Side-chain changes in a nanobody against a KaiB domain protein

The target was a KaiB domain-containing protein from Ectothiorhodospira.

Target sequence: MHPEYHFRLFIAGQTHTARRAMDHLHDYVRLLEARGIPVSMEVVDILEDLQVAETERILVTPVLIRKRPEPELRVVGDLSVKARVFCAMELPGEAPGD

Starting nanobody, numbered sequentially along the chain: QVQLQESGGGLVQPGGSLRLSCAASGSTSGIDIMGWYRQVPGKERELVATIDTDGNTNFADSARGRFTISRGNAKNTVYLQMNNLKPEDTAVYYCWSRLGGINIKPTWGQGTQVTVSS

This is the structural model for those sequences.
């Protein structure tokens, strides 16, 4: 059994910016789940795990990485514009217009 | 770690009913949504129904009106009542749960076969 999509969100501390990024990603996950698409996600705080930041070459935060399906895709910065995130992450294009 | 165990699948005539059960065990305190997906061989898995801890439900169009989903008292068991079954409902039905919170981690059962004979 495999999730269709897996996301990793990198943050640096529990800032307002980090919380906004997490909230947006959770909203997008809920949209995908409501369409019947299985999704997993994890949040990585680079202040708590510098090794992962080095391995993934995280230079700024927030960064959203689609780990699956391959190839990996990433969006740096603001996640508030759904169309931008869905386009950049090559997510199913049937999302409603904002 | 969460484990899911399905039961209740089987063979039924068109127009008949089945009730599927799924029990979650292990580290279940973080589960915020449970539900069911189904898969016909050669096709992608599709949602059937979900229920969250507040009792809110979500149904696929193909299931709405014919299926109901409910939860046991301890929140770790979910039931899918399937009425007026049709041959196109034939599939492997997978229980699904997710741990909520900051991370989202789904868990799947091994599946139970539902066959609606024509």
């Amino acid at each position: 059994m495999h999730p269709e999509y897996h996301f990793r969100l990198f943050i640096a501390g529990q800032t307002h910016t980090a919380r906004r990024a997490m909230d947006h990603l959770h909203d997008y996950v809920r949209l995908l789940e409501a369409r019947g698409i299985p999704v997993s996600m994890e949040v990585v705080d680079i202040l708590e795990d510098l090794q992962v930041a080095e391995t993934e070459r995280i230079l700024v935060t927030p960064v959203l990485i689609r780990k699956r399906p391959e190839p990996e895709l990433r969006v740096v910065g603001d996640l508030s514009v759904k169309a931008r995130v869905f386009c950049a992450m090559e997510l199913p294009g049937e999302a409603p217009g904002d | 770690q969460v484990q899911l165990q399905e039961s209740g699948g089987g063979l039924v005539q068109p127009g008949g009913s089945l009730r599927l059960s799924c029990a979650a065990s292990g580290s279940t305190s973080g589960i915020d949504i449970m539900g069911w997906y189904r898969q016909v061989p050669g096709k992608e898995r599709e949602l059937v129904a979900t229920i969250d801890t507040d009792g809110n439900t979500n149904f696929a169009d193909s299931a709405r009106g014919r299926f109901t989903i409910s939860r046991g008292n301890a929140k770790n068991t979910v039931y899918l009542q399937m009425n007026n079954l049709k041959p196109e409902d034939t599939a492997v039905y997978y229980c699904w749960s997710r741990l909520g919170g900051i991370n989202i981690k789904p868990t799947w059962g091994q599946g139970t076969q539902v066959t609606v004979s024509s």

All structures and effects described here came from computation, and none was measured by experiment.

The first variant changed the binder's Ile33 to Glu, in CDR1, where the isoleucine had made no consistent contact with the target. The change was predicted to be very harmful, and the starting design remained the parent. No reliable model of the complex emerged. The target has a glutamate nearby, its own Glu33, so repulsion between two acids was a plausible cause.

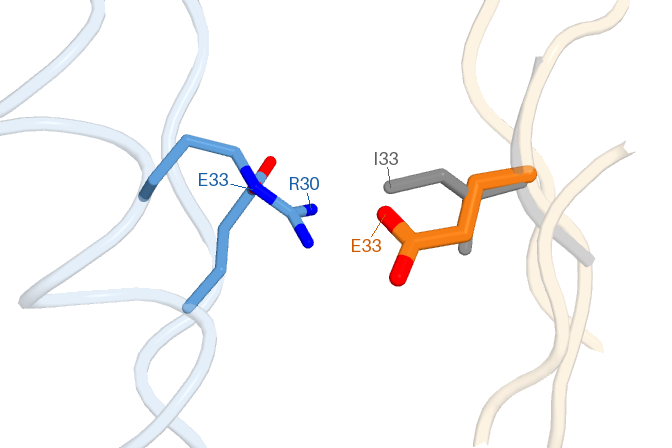
Ile33 to Glu, overlaid on the parent's pose near target Arg30 and Glu33, with the old side chain gray, the new one orange and target residues blue. Each close-up shows one of several predicted models, with close polar atoms joined by dashes; the text counts only contacts that most of the models share.

In CDR3 came Pro106 to Asn. The proline had rested against Val39 and Ser40, on a strand of the target. Computed binding went up sharply, and this variant became the parent. The asparagine formed hydrogen bonds to target Glu4 and to the backbone of Val39. Elsewhere, the binder's framework gained hydrogen bonds from Tyr37 to the backbone of target Gly36 and from Trp108 to target Glu4, while binder Arg98 no longer sat close to the like-charged target Arg30. Proline cannot donate a hydrogen bond, so an amide probably made better use of these polar surroundings.

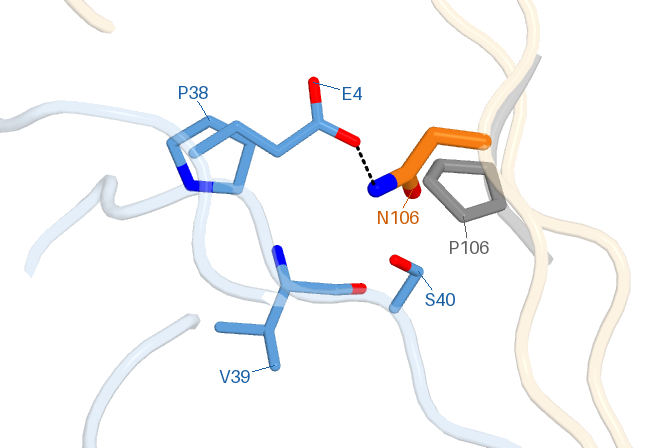
Pro106 to Asn, with target Glu4, Pro38, Val39 and Ser40.

Also in CDR3, Ile104 was changed to Leu. The isoleucine had packed against target His26, Val29 and Met41, with a backbone-to-backbone hydrogen bond to Met41. The calculation strongly disfavored the swap. Leucine kept all of those contacts, so they did not explain the loss. Perhaps isoleucine, which branches closer to the main chain, fitted more snugly or better supported an extended backbone.

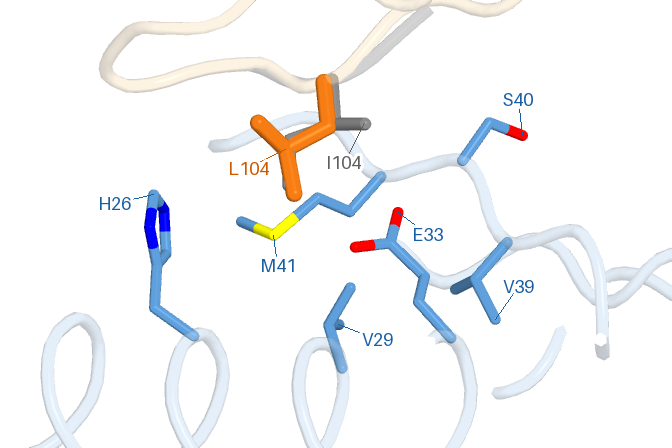
Ile104 to Leu, with target His26, Val29 and Met41.

Ile104 to Gly removed the side chain that had lain against those same three target residues. Computed binding fell steeply, and the binder could not be placed with confidence. Glycine presumably left the largely nonpolar patch uncovered and made the loop more flexible.

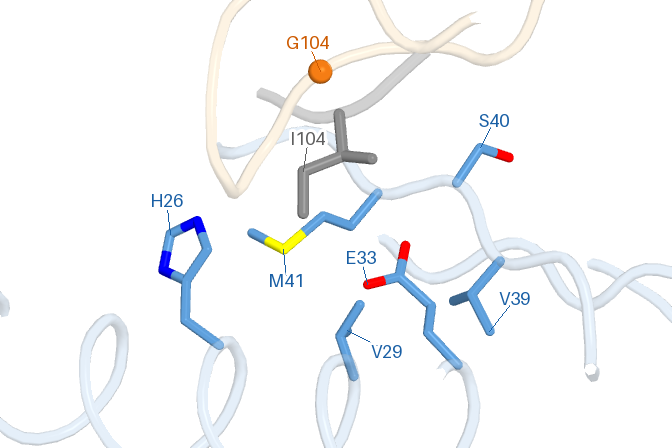
Ile104 to Gly, overlaid on the parent's pose beside target His26, Val29 and Met41.

Next was Asn106 to Asp, at the residue that had hydrogen-bonded to target Glu4 and the Val39 backbone. This was predicted to be very harmful, and it yielded no dependable complex. Aspartate has nearly the shape of asparagine, but its side chain normally cannot donate hydrogen bonds, and its negative charge would probably have repelled Glu4.

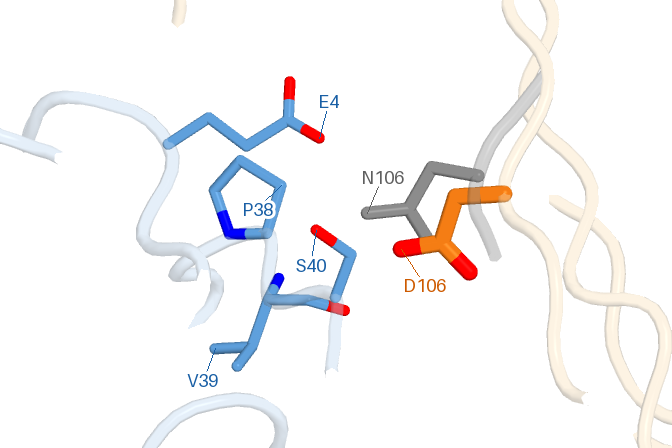
Asn106 to Asp, overlaid on the parent's pose near target Glu4 and Val39.

The binder's Arg98, in CDR3, had lain against Glu33 on a target helix and formed a salt bridge with it. Changing Arg98 to Tyr was heavily disfavored by the calculation. The binding arrangement became uncertain, likely because a neutral aromatic ring could not replace the charge pair.

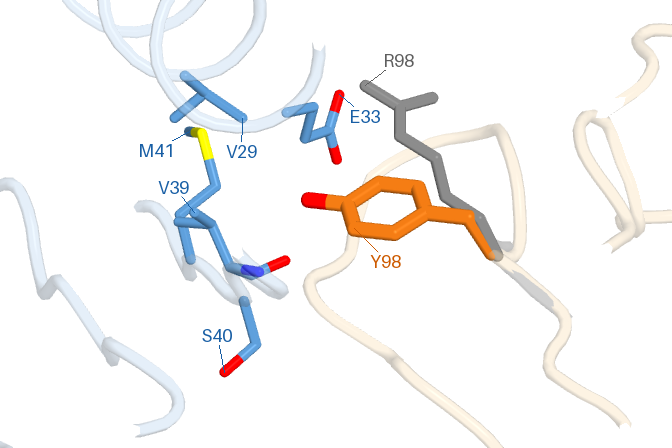
Arg98 to Tyr, overlaid on the parent's pose near target Val29 and Glu33.

Arg98 to Asn put a small polar residue in place of that same partner of target Glu33. Again computed binding went far down, with no trustworthy structure to inspect. Asparagine can form hydrogen bonds, but it has neither the reach nor the positive charge that this position seemed to need.

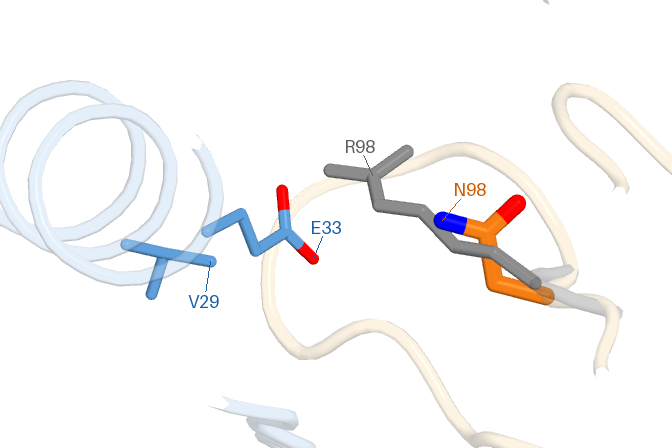
Arg98 to Asn, overlaid on the parent's pose near target Val29 and Glu33.

Lys105 to Tyr altered a CDR3 residue that had only grazed target Ser40. The change was predicted to be harmless but no real help, and the parent kept its lysine. The tyrosine packed against target Glu42, while binder Asn106 lost its hydrogen bond to target Glu4. The gain and the loss may have roughly cancelled.

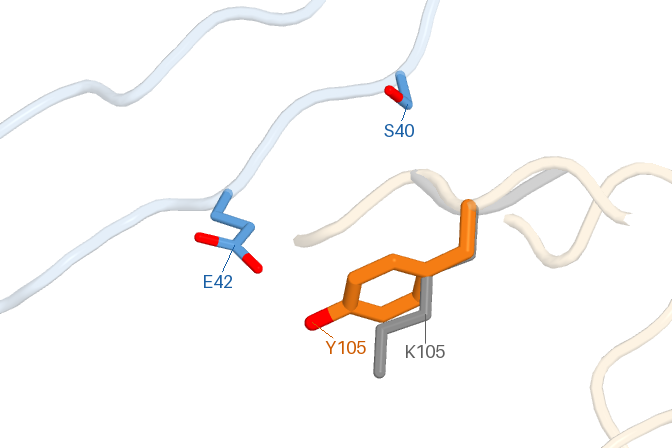
Lys105 to Tyr, with target Ser40 and Glu42.

Back in CDR1, the binder's Ile33, which had no regular partner on the target, was changed to Arg. The calculation favored this variant, and it became the new parent. The arginine formed a salt bridge with target Glu33, which now had two positive partners, binder Arg33 and Arg98. Together with the earlier glutamate variant, this suggested that the position sensed the target's negative charge.

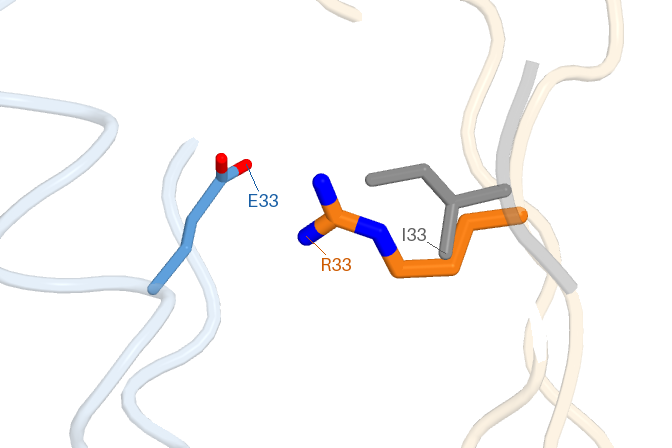
Binder Ile33 to Arg, with target Glu33.

In this parent, binder Ile104 lay against target His26, Ser40 and Met41 and kept its backbone hydrogen bond to Met41. Ile104 to Trp was predicted to do substantial harm. No convincing complex was found. Tryptophan is also hydrophobic, but its double ring was probably too bulky for the space between the target's helix and strand.

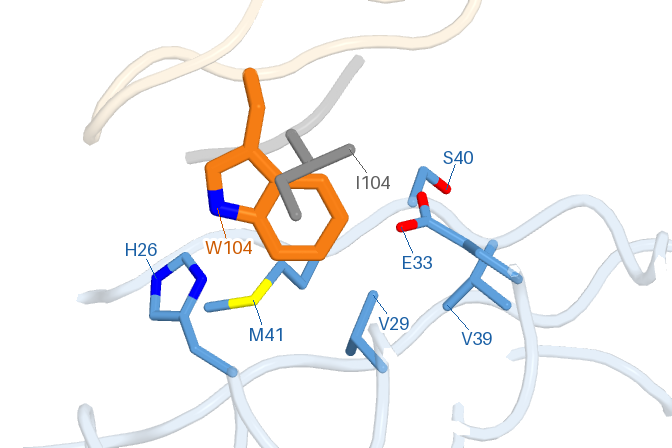
Ile104 to Trp, overlaid on the parent's pose beside target His26, Ser40 and Met41.

Ile104 to Arg brought a long, charged side chain to the same contact with target His26, Ser40 and Met41. Computed binding dropped a long way. The arginine held the backbone bond, packed against target Val29, Glu33 and Met41, and made a salt bridge with Glu33. However, it came close to the positive target Arg30, binder Arg33 lost its own bridge, and the backbone of binder Ile102 lost a hydrogen bond to target His26. The new charge pair apparently displaced an existing one and disturbed the loop as well.

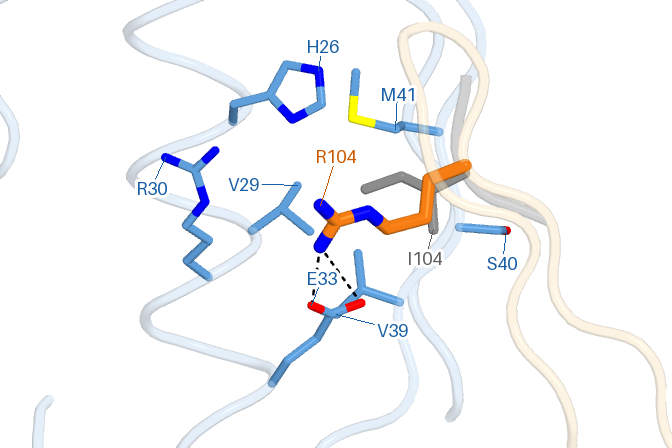
Ile104 to Arg, with target Val29, Arg30, Glu33 and Met41.

Ile104 to Leu was then tried in the parent carrying Arg33, where the isoleucine had touched target His26, Ser40 and Met41. As before, it was strongly disfavored by the calculation. Leucine contacted His26, Val29 and Met41 and retained the backbone bond. But binder Tyr37 lost its hydrogen bond to target Gly36, and binder Arg98 no longer packed against target Glu33. A small difference in shape may have shifted how the whole nanobody sat.

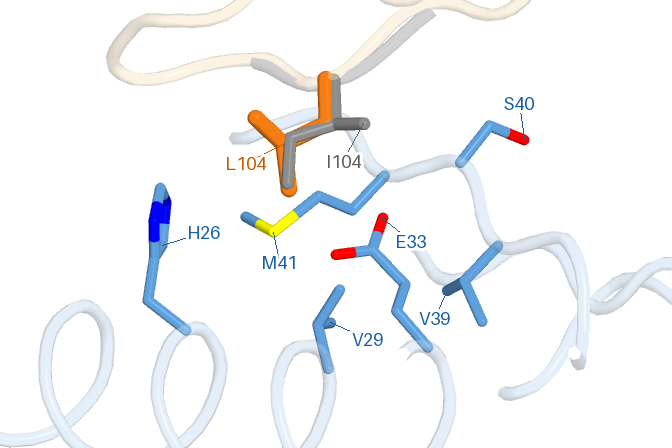
Ile104 to Leu in the Arg33 parent, with target His26, Val29 and Met41.

With Ile104 to Asp, a short acid replaced the side chain that had covered target His26, Ser40 and Met41. The predicted harm was large, and the model settled on no credible arrangement. Burying a carboxylate is costly, and this one would also have lain near target Glu33.

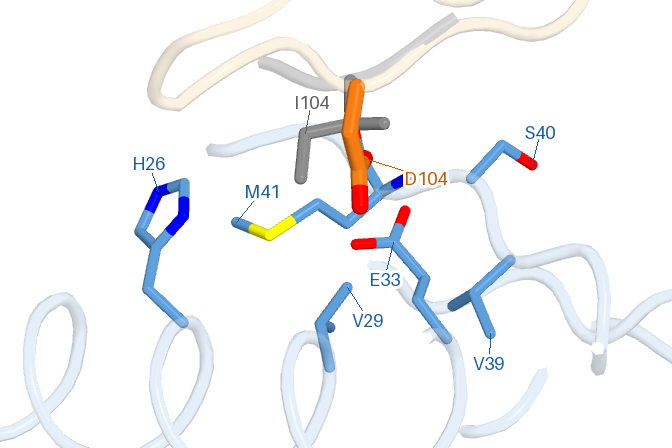
Ile104 to Asp, overlaid on the parent's pose near target His26, Glu33 and Met41.

One place earlier in CDR3, Asn103 was changed to Thr. The asparagine had packed against target Glu42 and hydrogen-bonded to the backbone of Val43. Computed binding went down, so the asparagine stayed. Threonine still touched Glu42 but lacked the hydrogen bond, probably because its hydroxyl could not reach as far as the amide.

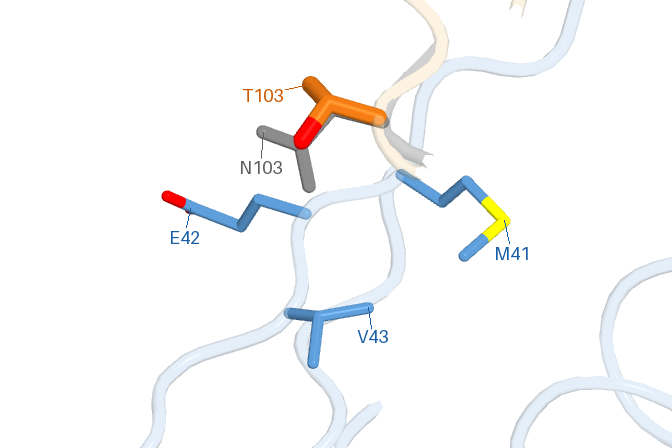
Asn103 to Thr, with target Met41, Glu42 and Val43.

Leu99 to Val shortened a CDR3 side chain that had made no lasting contact with the target. Computed binding was essentially unchanged, and the parent was retained. Valine made no steady contact either, although the backbone of binder Gly101 gained a hydrogen bond to target His26. Lying away from the target probably let this position tolerate the swap.

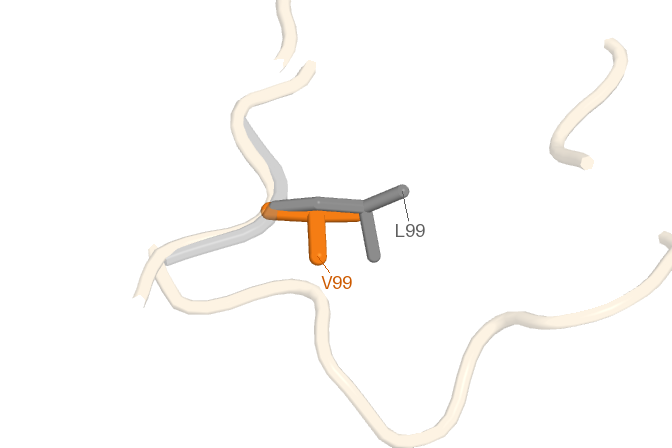
Leu99 to Val, with no target residue close enough to be drawn.

Ile104 to Ser placed a small hydroxyl group where the isoleucine had met target His26, Ser40 and Met41. The calculation disfavored it by a wide margin and could not position the binder reliably. Serine was presumably too small and polar for a site that seemed to select for both nonpolar character and shape.

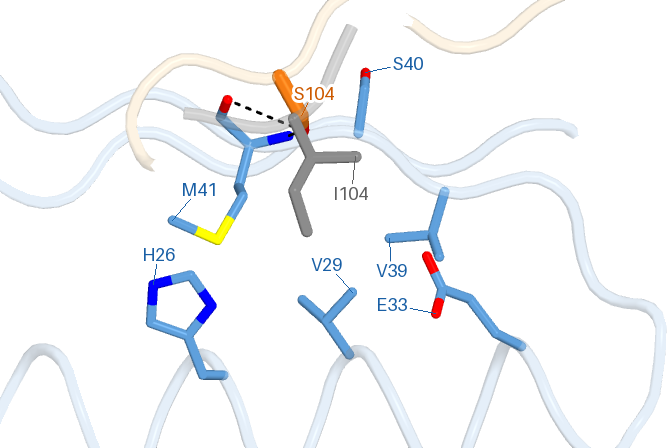
Ile104 to Ser, overlaid on the parent's pose beside target His26, Ser40 and Met41.

Arg98 to Met exchanged the arginine that had packed and paired with target Glu33 for a long, neutral side chain. This was predicted to be very harmful. Methionine still lay against Glu33, but the salt bridge was gone, and the binder's framework Lys43 lost contact with target Met1. Since tyrosine, asparagine and methionine had all fared badly, the charge was the likeliest missing ingredient.

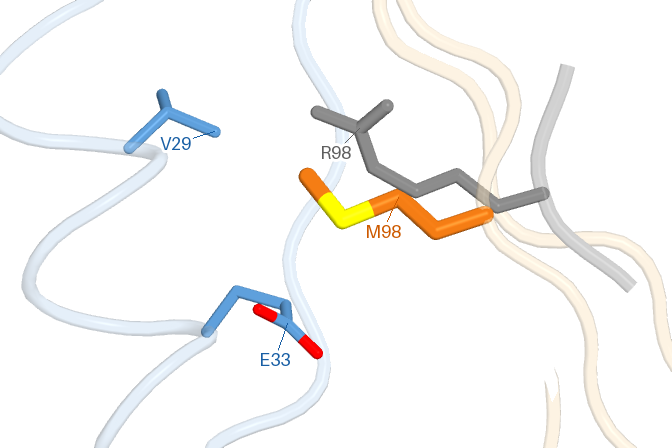
Arg98 to Met, with target Val29 and Glu33.

In CDR1, binder Arg33 had formed the other salt bridge to target Glu33. With Arg33 to Tyr, computed binding went down, and the arginine was kept. Tyrosine found no stable contact. Binder Lys43 also parted from target Met1, and Asn58 in CDR2 lost its hydrogen bond to the backbone of target Ala34. Like the original isoleucine, a neutral residue apparently had little to offer here.

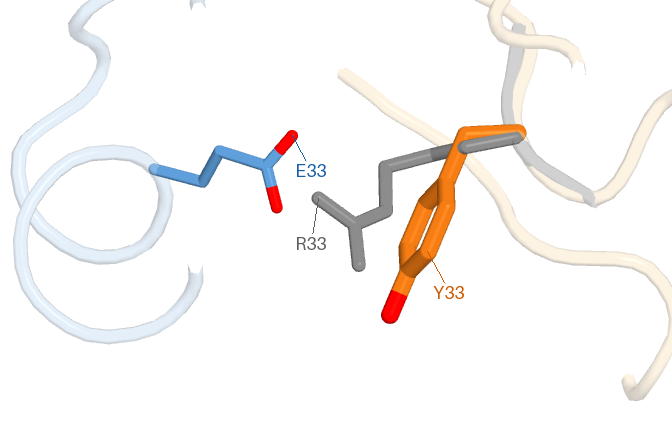
Binder Arg33 to Tyr, with target Glu33.

Asn106 to Ser shortened the residue that had hydrogen-bonded to target Glu4 and the Val39 backbone. The calculation disfavored the change. Serine only brushed Glu4, Val39 and Ser40, and binder Ile104 stopped packing against target Ser40. A hydroxyl can donate a hydrogen bond, but this one probably sat too near the main chain to reach asparagine's partners.

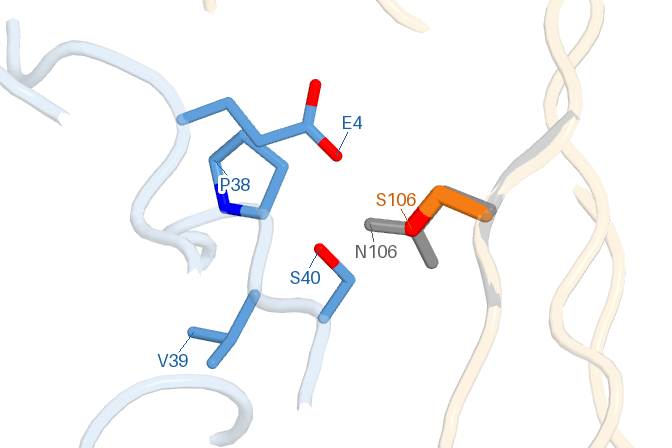
Asn106 to Ser, with target Glu4, Val39 and Ser40.

The best design overall therefore carried two changes, Pro106 to Asn and Ile33 to Arg. It was predicted to bind far better than the starting nanobody, and its interface was modelled with confidence.

Final sequence: QVQLQESGGGLVQPGGSLRLSCAASGSTSGIDRMGWYRQVPGKERELVATIDTDGNTNFADSARGRFTISRGNAKNTVYLQMNNLKPEDTAVYYCWSRLGGINIKNTWGQGTQVTVSS

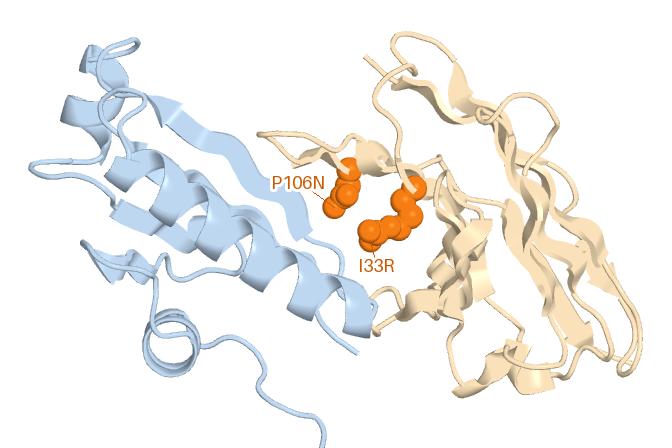
The whole final complex, with the target pale blue, the binder pale orange and the side chains that differ from the start as orange spheres.

So what does this target want? The predictions favor a CDR3 lying along the target strand from Val39 to Val43. At its center, binder position 104 called for isoleucine, packed against target His26 and Met41, and every replacement tried, even leucine, was strongly disfavored. On either side, asparagines at binder positions 103 and 106 supplied neutral amides that reached the target backbone and, from 106, target Glu4.

The predictions also favor arginines at binder positions 98 and 33, both paired with target Glu33. Framework Tyr37 and Trp108 supported the interface around target Pro38, though they were never varied, and positions 99 and 105 each tolerated the one change tried. The things to avoid, by these calculations, are acids facing target Glu4 or Glu33, neutral replacements for the two arginines, shorter side chains in place of the two asparagines, and disturbing the shape of Ile104.